Reading a nanobody interface with a Duganella toxin, mutation by mutation

The starting design is a nanobody (VHH) that sits against a Duganella type II toxin-antitoxin mRNA interferase of the RelE/StbE family, touching it with all three CDR loops and part of the framework. Every structure and binding outcome here comes from computation, and none from experiment.

Target sequence: MNARWTRRAAQDRKSLFDYIEQRSVEGAISTDEEIRKMATLIADFPHLGHQGRVSGTFEFDITKQIVLVYRLRPRLQVVEFLRVIHTRRDFP

Starting design: QVQLQESGGGLVQAGGSLRLSCAASGNTDNINLMGWYRQAPGKEREFVAAIISGGNPAYADSVKGRFTISRDNAKNTVYLQMNSLKPEDTAVYYCASGAFKYWGQGTQVTVSS

Structure prediction before any mutation:
């Protein structure tokens, strides 16, 4: 399947990048590349994630601090990424 | 930092078997996914198999049914059992972890006809 990023997920990626970049440009680039690579793998193997907190979604922990939230669109051959959650930034 | 050490590569005849191991050491508390990629001469590195800490595996189509990935979480070690080996399986096999942030140095697998 192909990875698709919603507007909100793309915004999450940008916000995380900017947050990390303030501390390390190299760290921001490396982390965003990890997210992209994992999204590609999840698009091919969507069962790697577990059932998400929201019904109809899945979650994959890239690290304890970075979680991808996604849903499957099988008829479109798409895995749609809904959120990128950074637990120290995005938790209530 | 995480260090990955592969072992178990070698020369084997077509139809034979090998078992690769990869031990993770260092700051391993944050490792969910571990897996294997391979790179043949003149080709790009390609996905082989991966497994999460919960035990769910993923396999490339070219190895499904012949390769089995398994994991010992207590040892932070992942294993790749490779059966029914073919000459096209010849490659350097790399262990990867940490959302593919950490890589081993590779172990050569050569399958002769």
């Amino acid at each position: 399947m192909n990875a698709r990023w919603t507007r909100r997920a793309a915004q999450d990626r940008k916000s995380l990048f900017d947050y990390i970049e303030q501390r390390s440009v190299e760290g921001a680039i490396s982390t965003d590349e990890e997210i992209r690579k994992m999204a590609t793998l999840i698009a091919d193997f969507p069962h790697l994630g577990h059932q998400g907190r929201v019904s109809g979604t899945f979650e994959f922990d890239i690290t304890k601090q970075i979680v991808l939230v996604y849903r499957l669109r099988p008829r479109l051959q798409v895995v749609e990424f809904l959120r990128v959650i950074h637990t120290r930034r995005d938790f209530p | 930092q995480v260090q990955l050490q592969e072992s178990g590569g070698g020369l084997v005849q077509a139809g034979g078997s090998l078992r690769l191991s990869c031990a993770a050491s260092g700051n391993t508390d944050n490792i969910n996914l571990m897996g294997w990629y391979r790179q043949a001469p003149g080709k790009e590195r390609e996905f082989v198999a991966a497994i999460i800490s919960g035990g769910n595996p993923a396999y490339a189509d070219s190895v499904k049914g012949r390769f089995t990935i398994s994991r010992d979480n207590a040892k932070n070690t992942v294993y790749l059992q490779m059966n029914s080996l073919k000459p096209e399986d010849t490659a350097v096999y790399y262990c990867a972890s940490g959302a593919f942030k950490y890589w081993g140095q590779g172990t050569q697998v050569t399958v002769s006809s």

Numbering runs sequentially along each chain and follows no antibody scheme. Residues belong to the binder unless marked as the target's.

In CDR1, N30 and N32 form hydrogen bonds along the target's D61 to Q65, a strand and the loop after it, while L33 rests on target M38. In CDR2, I52 lies against target F60, N56 bonds to the backbone of target H47, and A58 meets target F45 and L48. Framework F47 covers target L41 and F45, and CDR3 lies along the target helix bearing E34, K37, M38 and L41. Each design is built on and compared with the incumbent, the best design so far, which stays in place until beaten.

Are D29Y, N32L, I52W and F100Y together predicted to make the binder stickier to the target?

Result: No, far less sticky. The model cannot place the binder reliably, so the new contacts are unknown. The mutations remove the N32 hydrogen bond to the backbone of target D61, add bulk beside target F60 and K64, and put a hydroxyl on the ring facing target K37 and L41. Any could contribute.

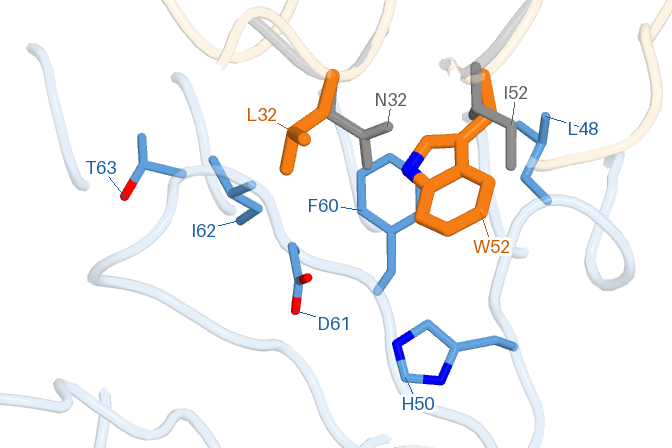
I52W and N32L, laid onto the earlier pose near target F60, D61 and I62, with old side chains gray, new ones orange and target residues blue. The close-ups each come from a single predicted structure, whose polar contacts are dashed; the text counts only contacts that most of the models share.

Is I52F alone expected to make a better binder?

Result: No, a much worse one. I52 packs against target F60, but with phenylalanine no dependable pose emerges. Pairing aromatic rings can be favorable, yet this spot probably lacks room for another ring.

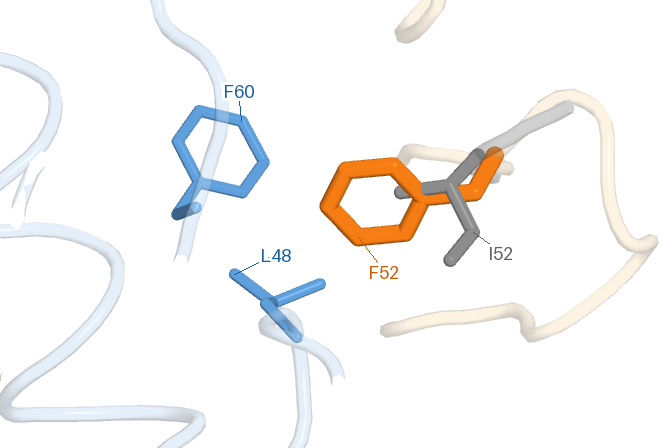
I52F with target L48 and F60.

How does predicted affinity change with D29S, N30D, L33M and Y59R?

Result: It falls. N30 packs on target T63 and bonds to target Q65 and the backbone of target K64, whereas D30 only grazes them. M33 keeps target M38 and adds target L41 and F60, while positions 29 and 59 stay peripheral. Aspartate lacks asparagine's hydrogen-donating amide, making N30D a plausible cause, though it is not isolated.

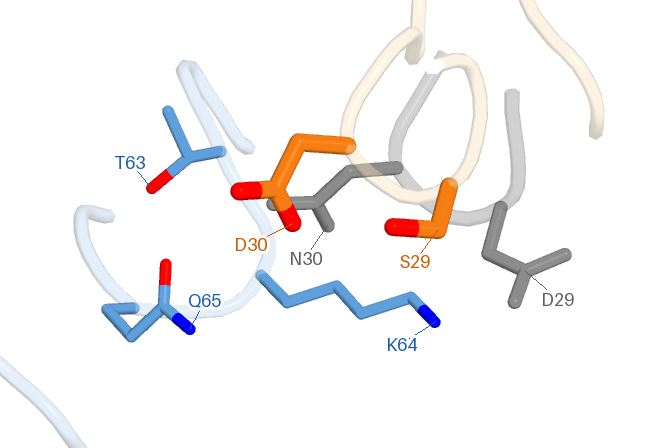
N30D and D29S with target T63, K64 and Q65.

Do D29E, L33D, Y59F and K101R make the modelled binder stickier?

Result: No, much less sticky, and its position becomes uncertain. Three mutations are conservative, including the one at K101, which lies against target E34. L33D puts a charge where leucine covers the hydrophobic target M38. Burying a carboxylate is costly, so it is the leading suspect, without proof.

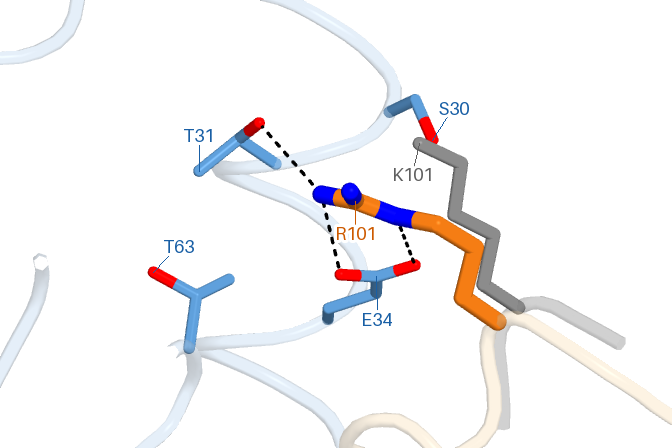
K101R with target S30, T31, E34 and T63.

Does N32L by itself give a better binder in the prediction?

Result: No, a far worse one, with no trustworthy pose. Leucine is close to asparagine in size, but its side chain cannot hydrogen bond to the backbone of target D61. That bond may help hold CDR1 along the strand.

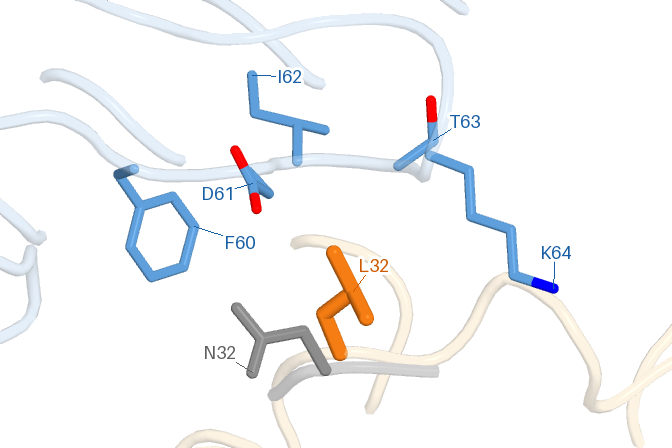
N32L with target F60 through K64.

What happens to predicted affinity with N56T?

Result: It rises, and this design becomes the incumbent. The asparagine's hydrogen bond to the backbone of target H47 disappears, and threonine only brushes target H47 and L48. The contacts do not explain the gain, but that bond is evidently dispensable.

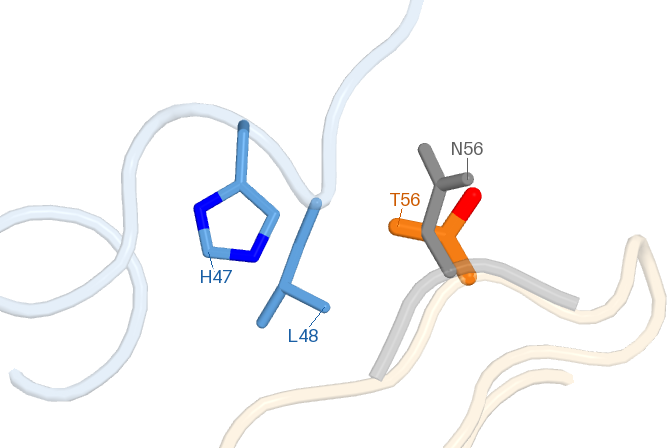
N56T with target H47 and L48.

With T56 carried forward, is P57H predicted to make the binder stickier?

Result: No, about equally sticky. Position 57 in CDR2 bonds to target H47 through its own backbone, which histidine does as readily as proline. Neighboring T56 settles against target H47 and L48 with no clear benefit, and P57 stays.

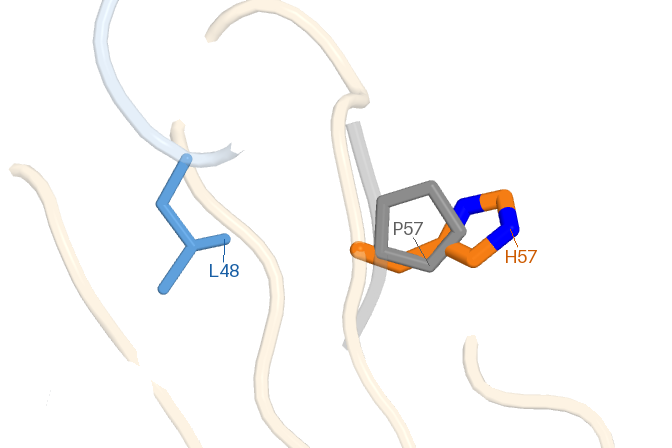
P57H with target L48.

Does A58K make a better binder, as modelled?

Result: No, a far worse one, which the model cannot dock with confidence. Alanine's methyl group fits against target F45 and L48. A long, charged lysine probably finds neither space nor a polar partner in that hydrophobic patch.

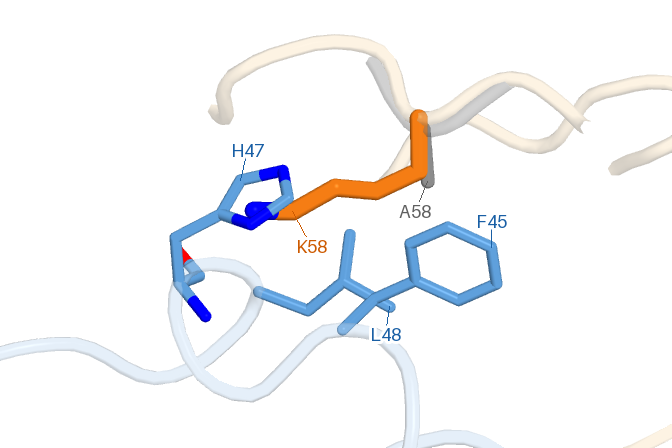
A58K, laid onto the earlier pose, with target F45, H47 and L48.

How does predicted affinity respond to Y59F, G98F, F100S and K101Q?

Result: It falls. F98 gains packing on target M38 and L41, but S100 gives up the ring's contact with target K37 and L41, bonding to target E34 through its backbone instead. Q101 trades a salt bridge to target E34 for hydrogen bonds to target S30 and E34 and packing on target E33 and E34. A99 loses target M38, and position 59 stays marginal. The new CDR3 contacts apparently fail to repay the losses.

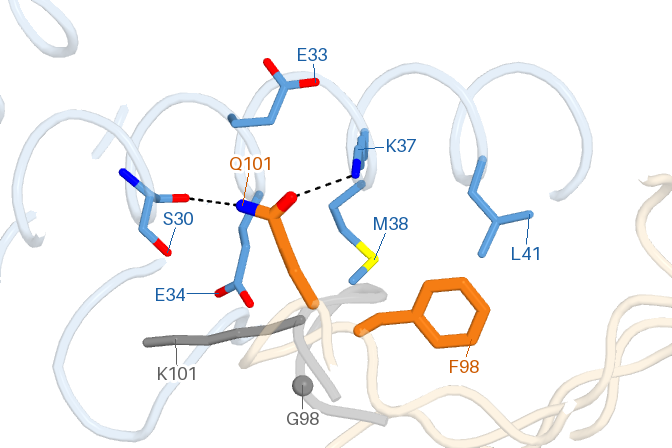
K101Q and G98F with target S30, E33, E34, K37, M38 and L41.

Are N30H, N32M, A99E and F100Y expected to make the binder stickier?

Result: No, far less sticky, with no reliable placement. The asparagines that bond to the backbone of target K64 and D61 are replaced, and the ring on target K37 and L41 gains a hydroxyl. A99E also puts an acid where alanine meets target E34 and M38, which could cause repulsion. The blame cannot be divided.

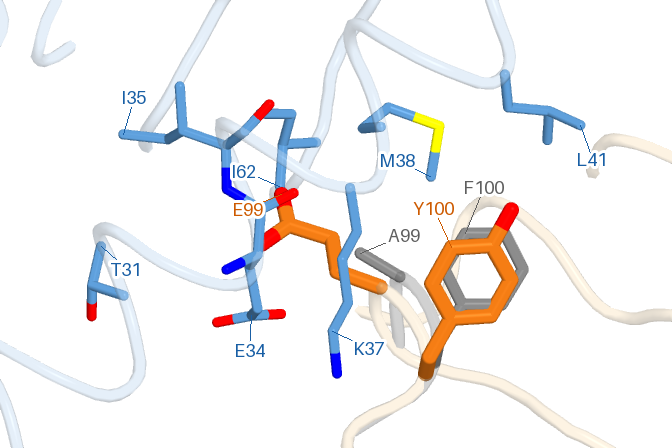
A99E and F100Y, laid onto the earlier pose, with target E34, K37, M38 and L41.

Is the binder predicted to be better with Y59M?

Result: No, it is essentially no different, and Y59 stays. Tyrosine and methionine alike only skim target F45, so this CDR2 position seems to contribute little to the interface.

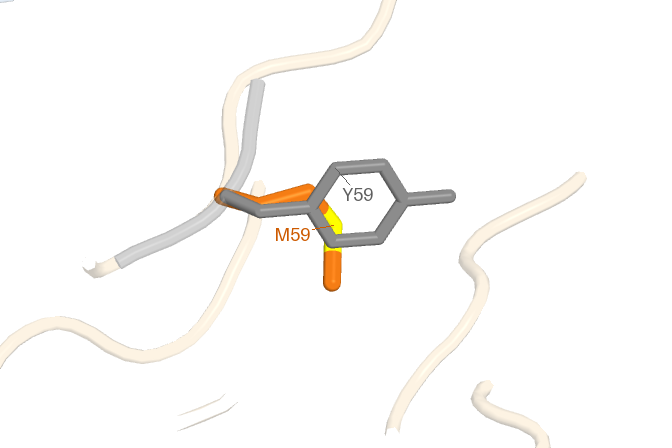
Y59M, with no target residue close enough to be drawn.

What does P57K do to predicted affinity?

Result: It holds steady, and P57 is kept. As with histidine, the backbone bond to target H47 survives and T56 moves against target H47 and L48. A contact made by the main chain can tolerate very different side chains, here even a charged one.

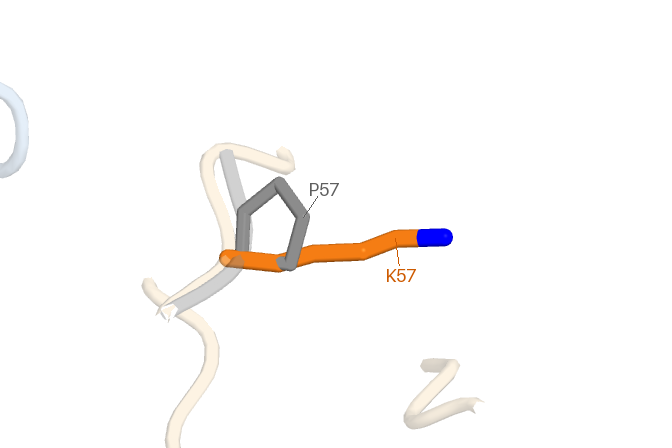
P57K, with no target residue near enough to be shown.

Does I52T make the binder stickier in the model?

Result: Yes, stickier, and it joins T56 in the new incumbent. Threonine touches target F60 and L48 only lightly, where isoleucine packs on target F60. Meanwhile N32 gains packing on target F60, and T56 on target H47 and L48. The smaller residue may let its neighbors sit closer, which also fits the heavy loss with phenylalanine.

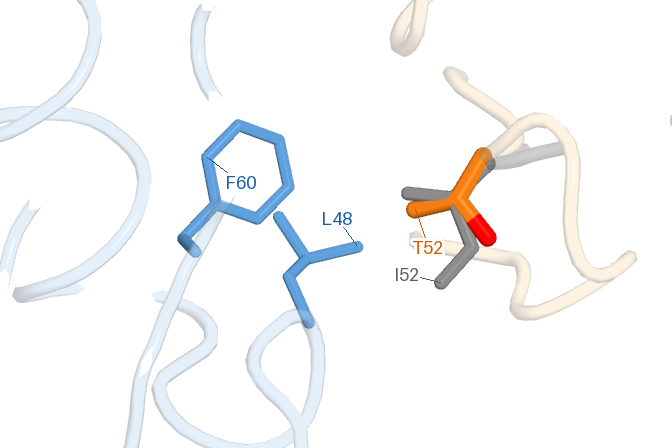
I52T with target L48 and F60.

On this incumbent, is N32Y predicted to make a better binder?

Result: No, a much worse one. Tyrosine lies against target D61, T63 and K64, but loses asparagine's bond to the backbone of target D61 and its packing on target F60. Elsewhere, D29 loses its backbone bond to target K64, N30 its bond to target Q65, and T56 its packing on target L48. The ring seems to disturb the fit well beyond its own position.

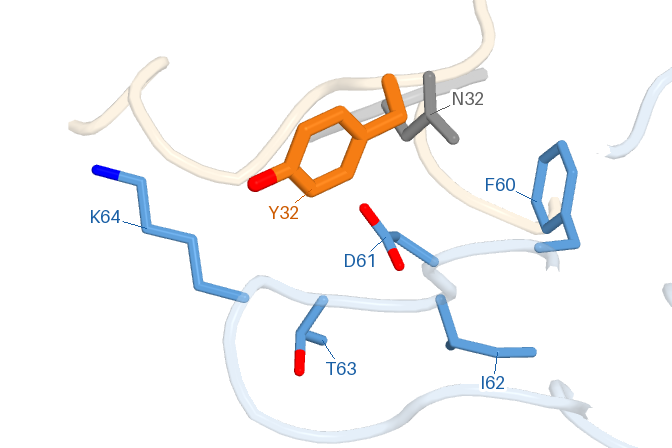
N32Y with target F60 through K64.

How does N32A change predicted affinity?

Result: It falls sharply. Alanine still packs on target F60, but the bond to target D61 is gone, as are the bonds from D29 and N30 to target K64 and from N30 to target Q65. Since smaller, similar-sized and larger replacements all do badly, the likely requirement is asparagine's hydrogen bond, which appears to position the rest of CDR1.

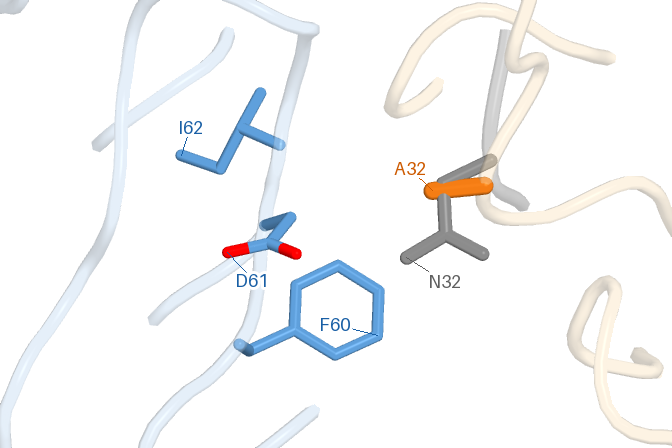
N32A with target F60, D61 and I62.

Do N30D, L33F, Y59V and F100L make for a stickier binder in the prediction?

Result: No, a far less sticky one. D30 again forfeits the hydrogen bonds to target K64 and Q65. L100 keeps target K37 but no longer covers target L41, and N32 slips off target F60. F33 adds target L41 and L48 to its contact with target M38, while V59 stays marginal. As with M33, broader packing does not rescue a design containing D30, though no single mutation can be blamed.

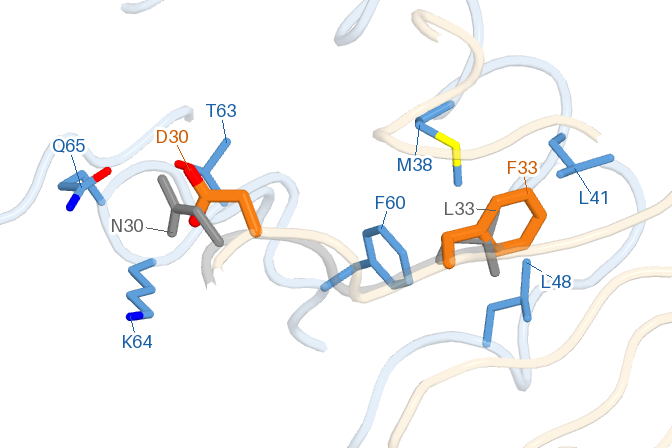
L33F and N30D with target M38, L41, L48, F60, T63, K64 and Q65.

Is D29L expected to make a better binder?

Result: No, a worse one. The backbone of D29 bonds to target K64, whereas L29 only grazes that residue, and T56 also loses its packing on target L48. Leucine has the same backbone groups, so the effect is probably indirect, perhaps a shift of the loop when a hydrophobic side chain occupies this polar edge.

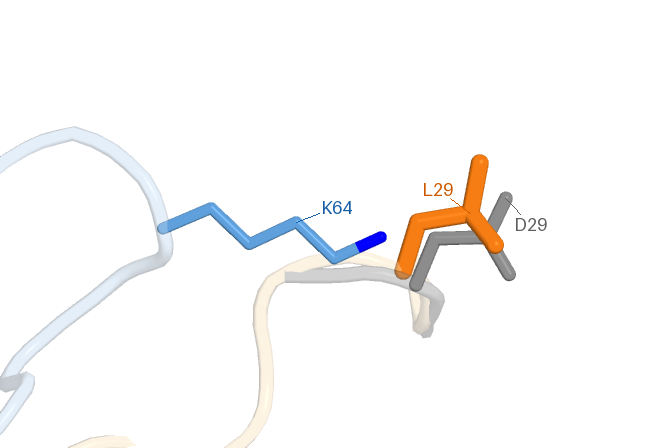
D29L with target K64.

What is the change in predicted affinity with D29S, T56N, P57T and F100W?

Result: It rises, and all four mutations enter the new incumbent. S29 keeps the backbone bond to target K64. Asparagine, back at 56, packs on target L48 and now bonds to the backbone of target L48 and G49. T57 gives up the bond to target H47, and N32 loses its packing on target F60. W100 still covers target L41, reaches target M38, and trades packing on target K37 for a backbone bond to it. The broader ring and rearranged CDR2 are plausible contributors, but the credit belongs to the set.

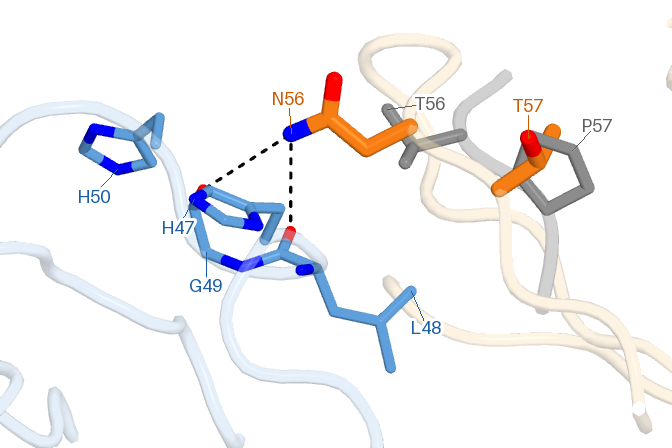
T56N and P57T with target H47, L48, G49 and H50.

Is A58L predicted to make this binder stickier?

Result: No, far less sticky, and no credible pose is found. Leucine should suit the hydrophobic target F45 and L48 chemically, yet it fares as badly as lysine. This points to size as the limit at position 58.

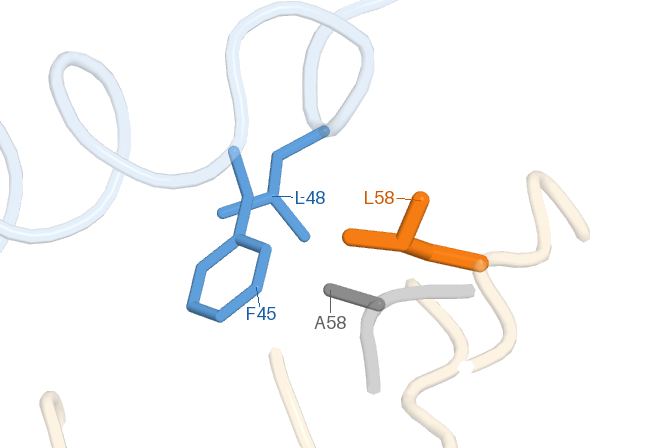
A58L with target F45 and L48.

The best design overall carries D29S, I52T, P57T and F100W, with position 56 back at its original asparagine. It is predicted to bind far better than the starting design, and its interface is modelled with confidence.

Final sequence: QVQLQESGGGLVQAGGSLRLSCAASGNTSNINLMGWYRQAPGKEREFVAAITSGGNTAYADSVKGRFTISRDNAKNTVYLQMNSLKPEDTAVYYCASGAWKYWGQGTQVTVSS

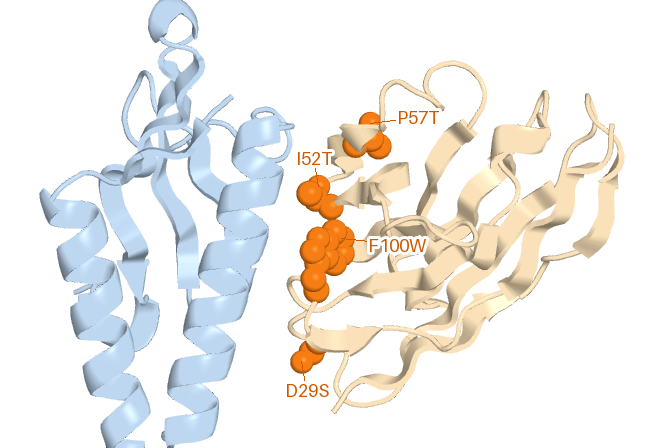
The whole final complex, with the target pale blue, the binder pale orange and side chains that differ from the start as orange spheres.

Along the target's D61 to Q65, the predictions favor small polar side chains in CDR1. The clearest need is asparagine at 32, bonded to the backbone of target D61. Asparagine at 30 also looks valuable, although it is only replaced in combinations. Position 29 takes aspartate or serine better than leucine.

On the hydrophobic face formed by target M38, L41, F45, L48 and F60, the predictions favor nonpolar cover of the appropriate size: L33, F47, A99 and a large aromatic at 100, tryptophan in the best design. Close to target F45, L48 and F60, small residues do best, with alanine at 58 and threonine at 52. Position 56 can use threonine or asparagine depending on its surroundings, while 57 and 59 tolerate the single substitutions tried.

The predictions argue against bulk at 52 or 58, against replacing N32, and more tentatively against acids at 30, 33 or 99. Extra packing is not expected to pay when it costs the hydrogen bonds that hold CDR1 against the target.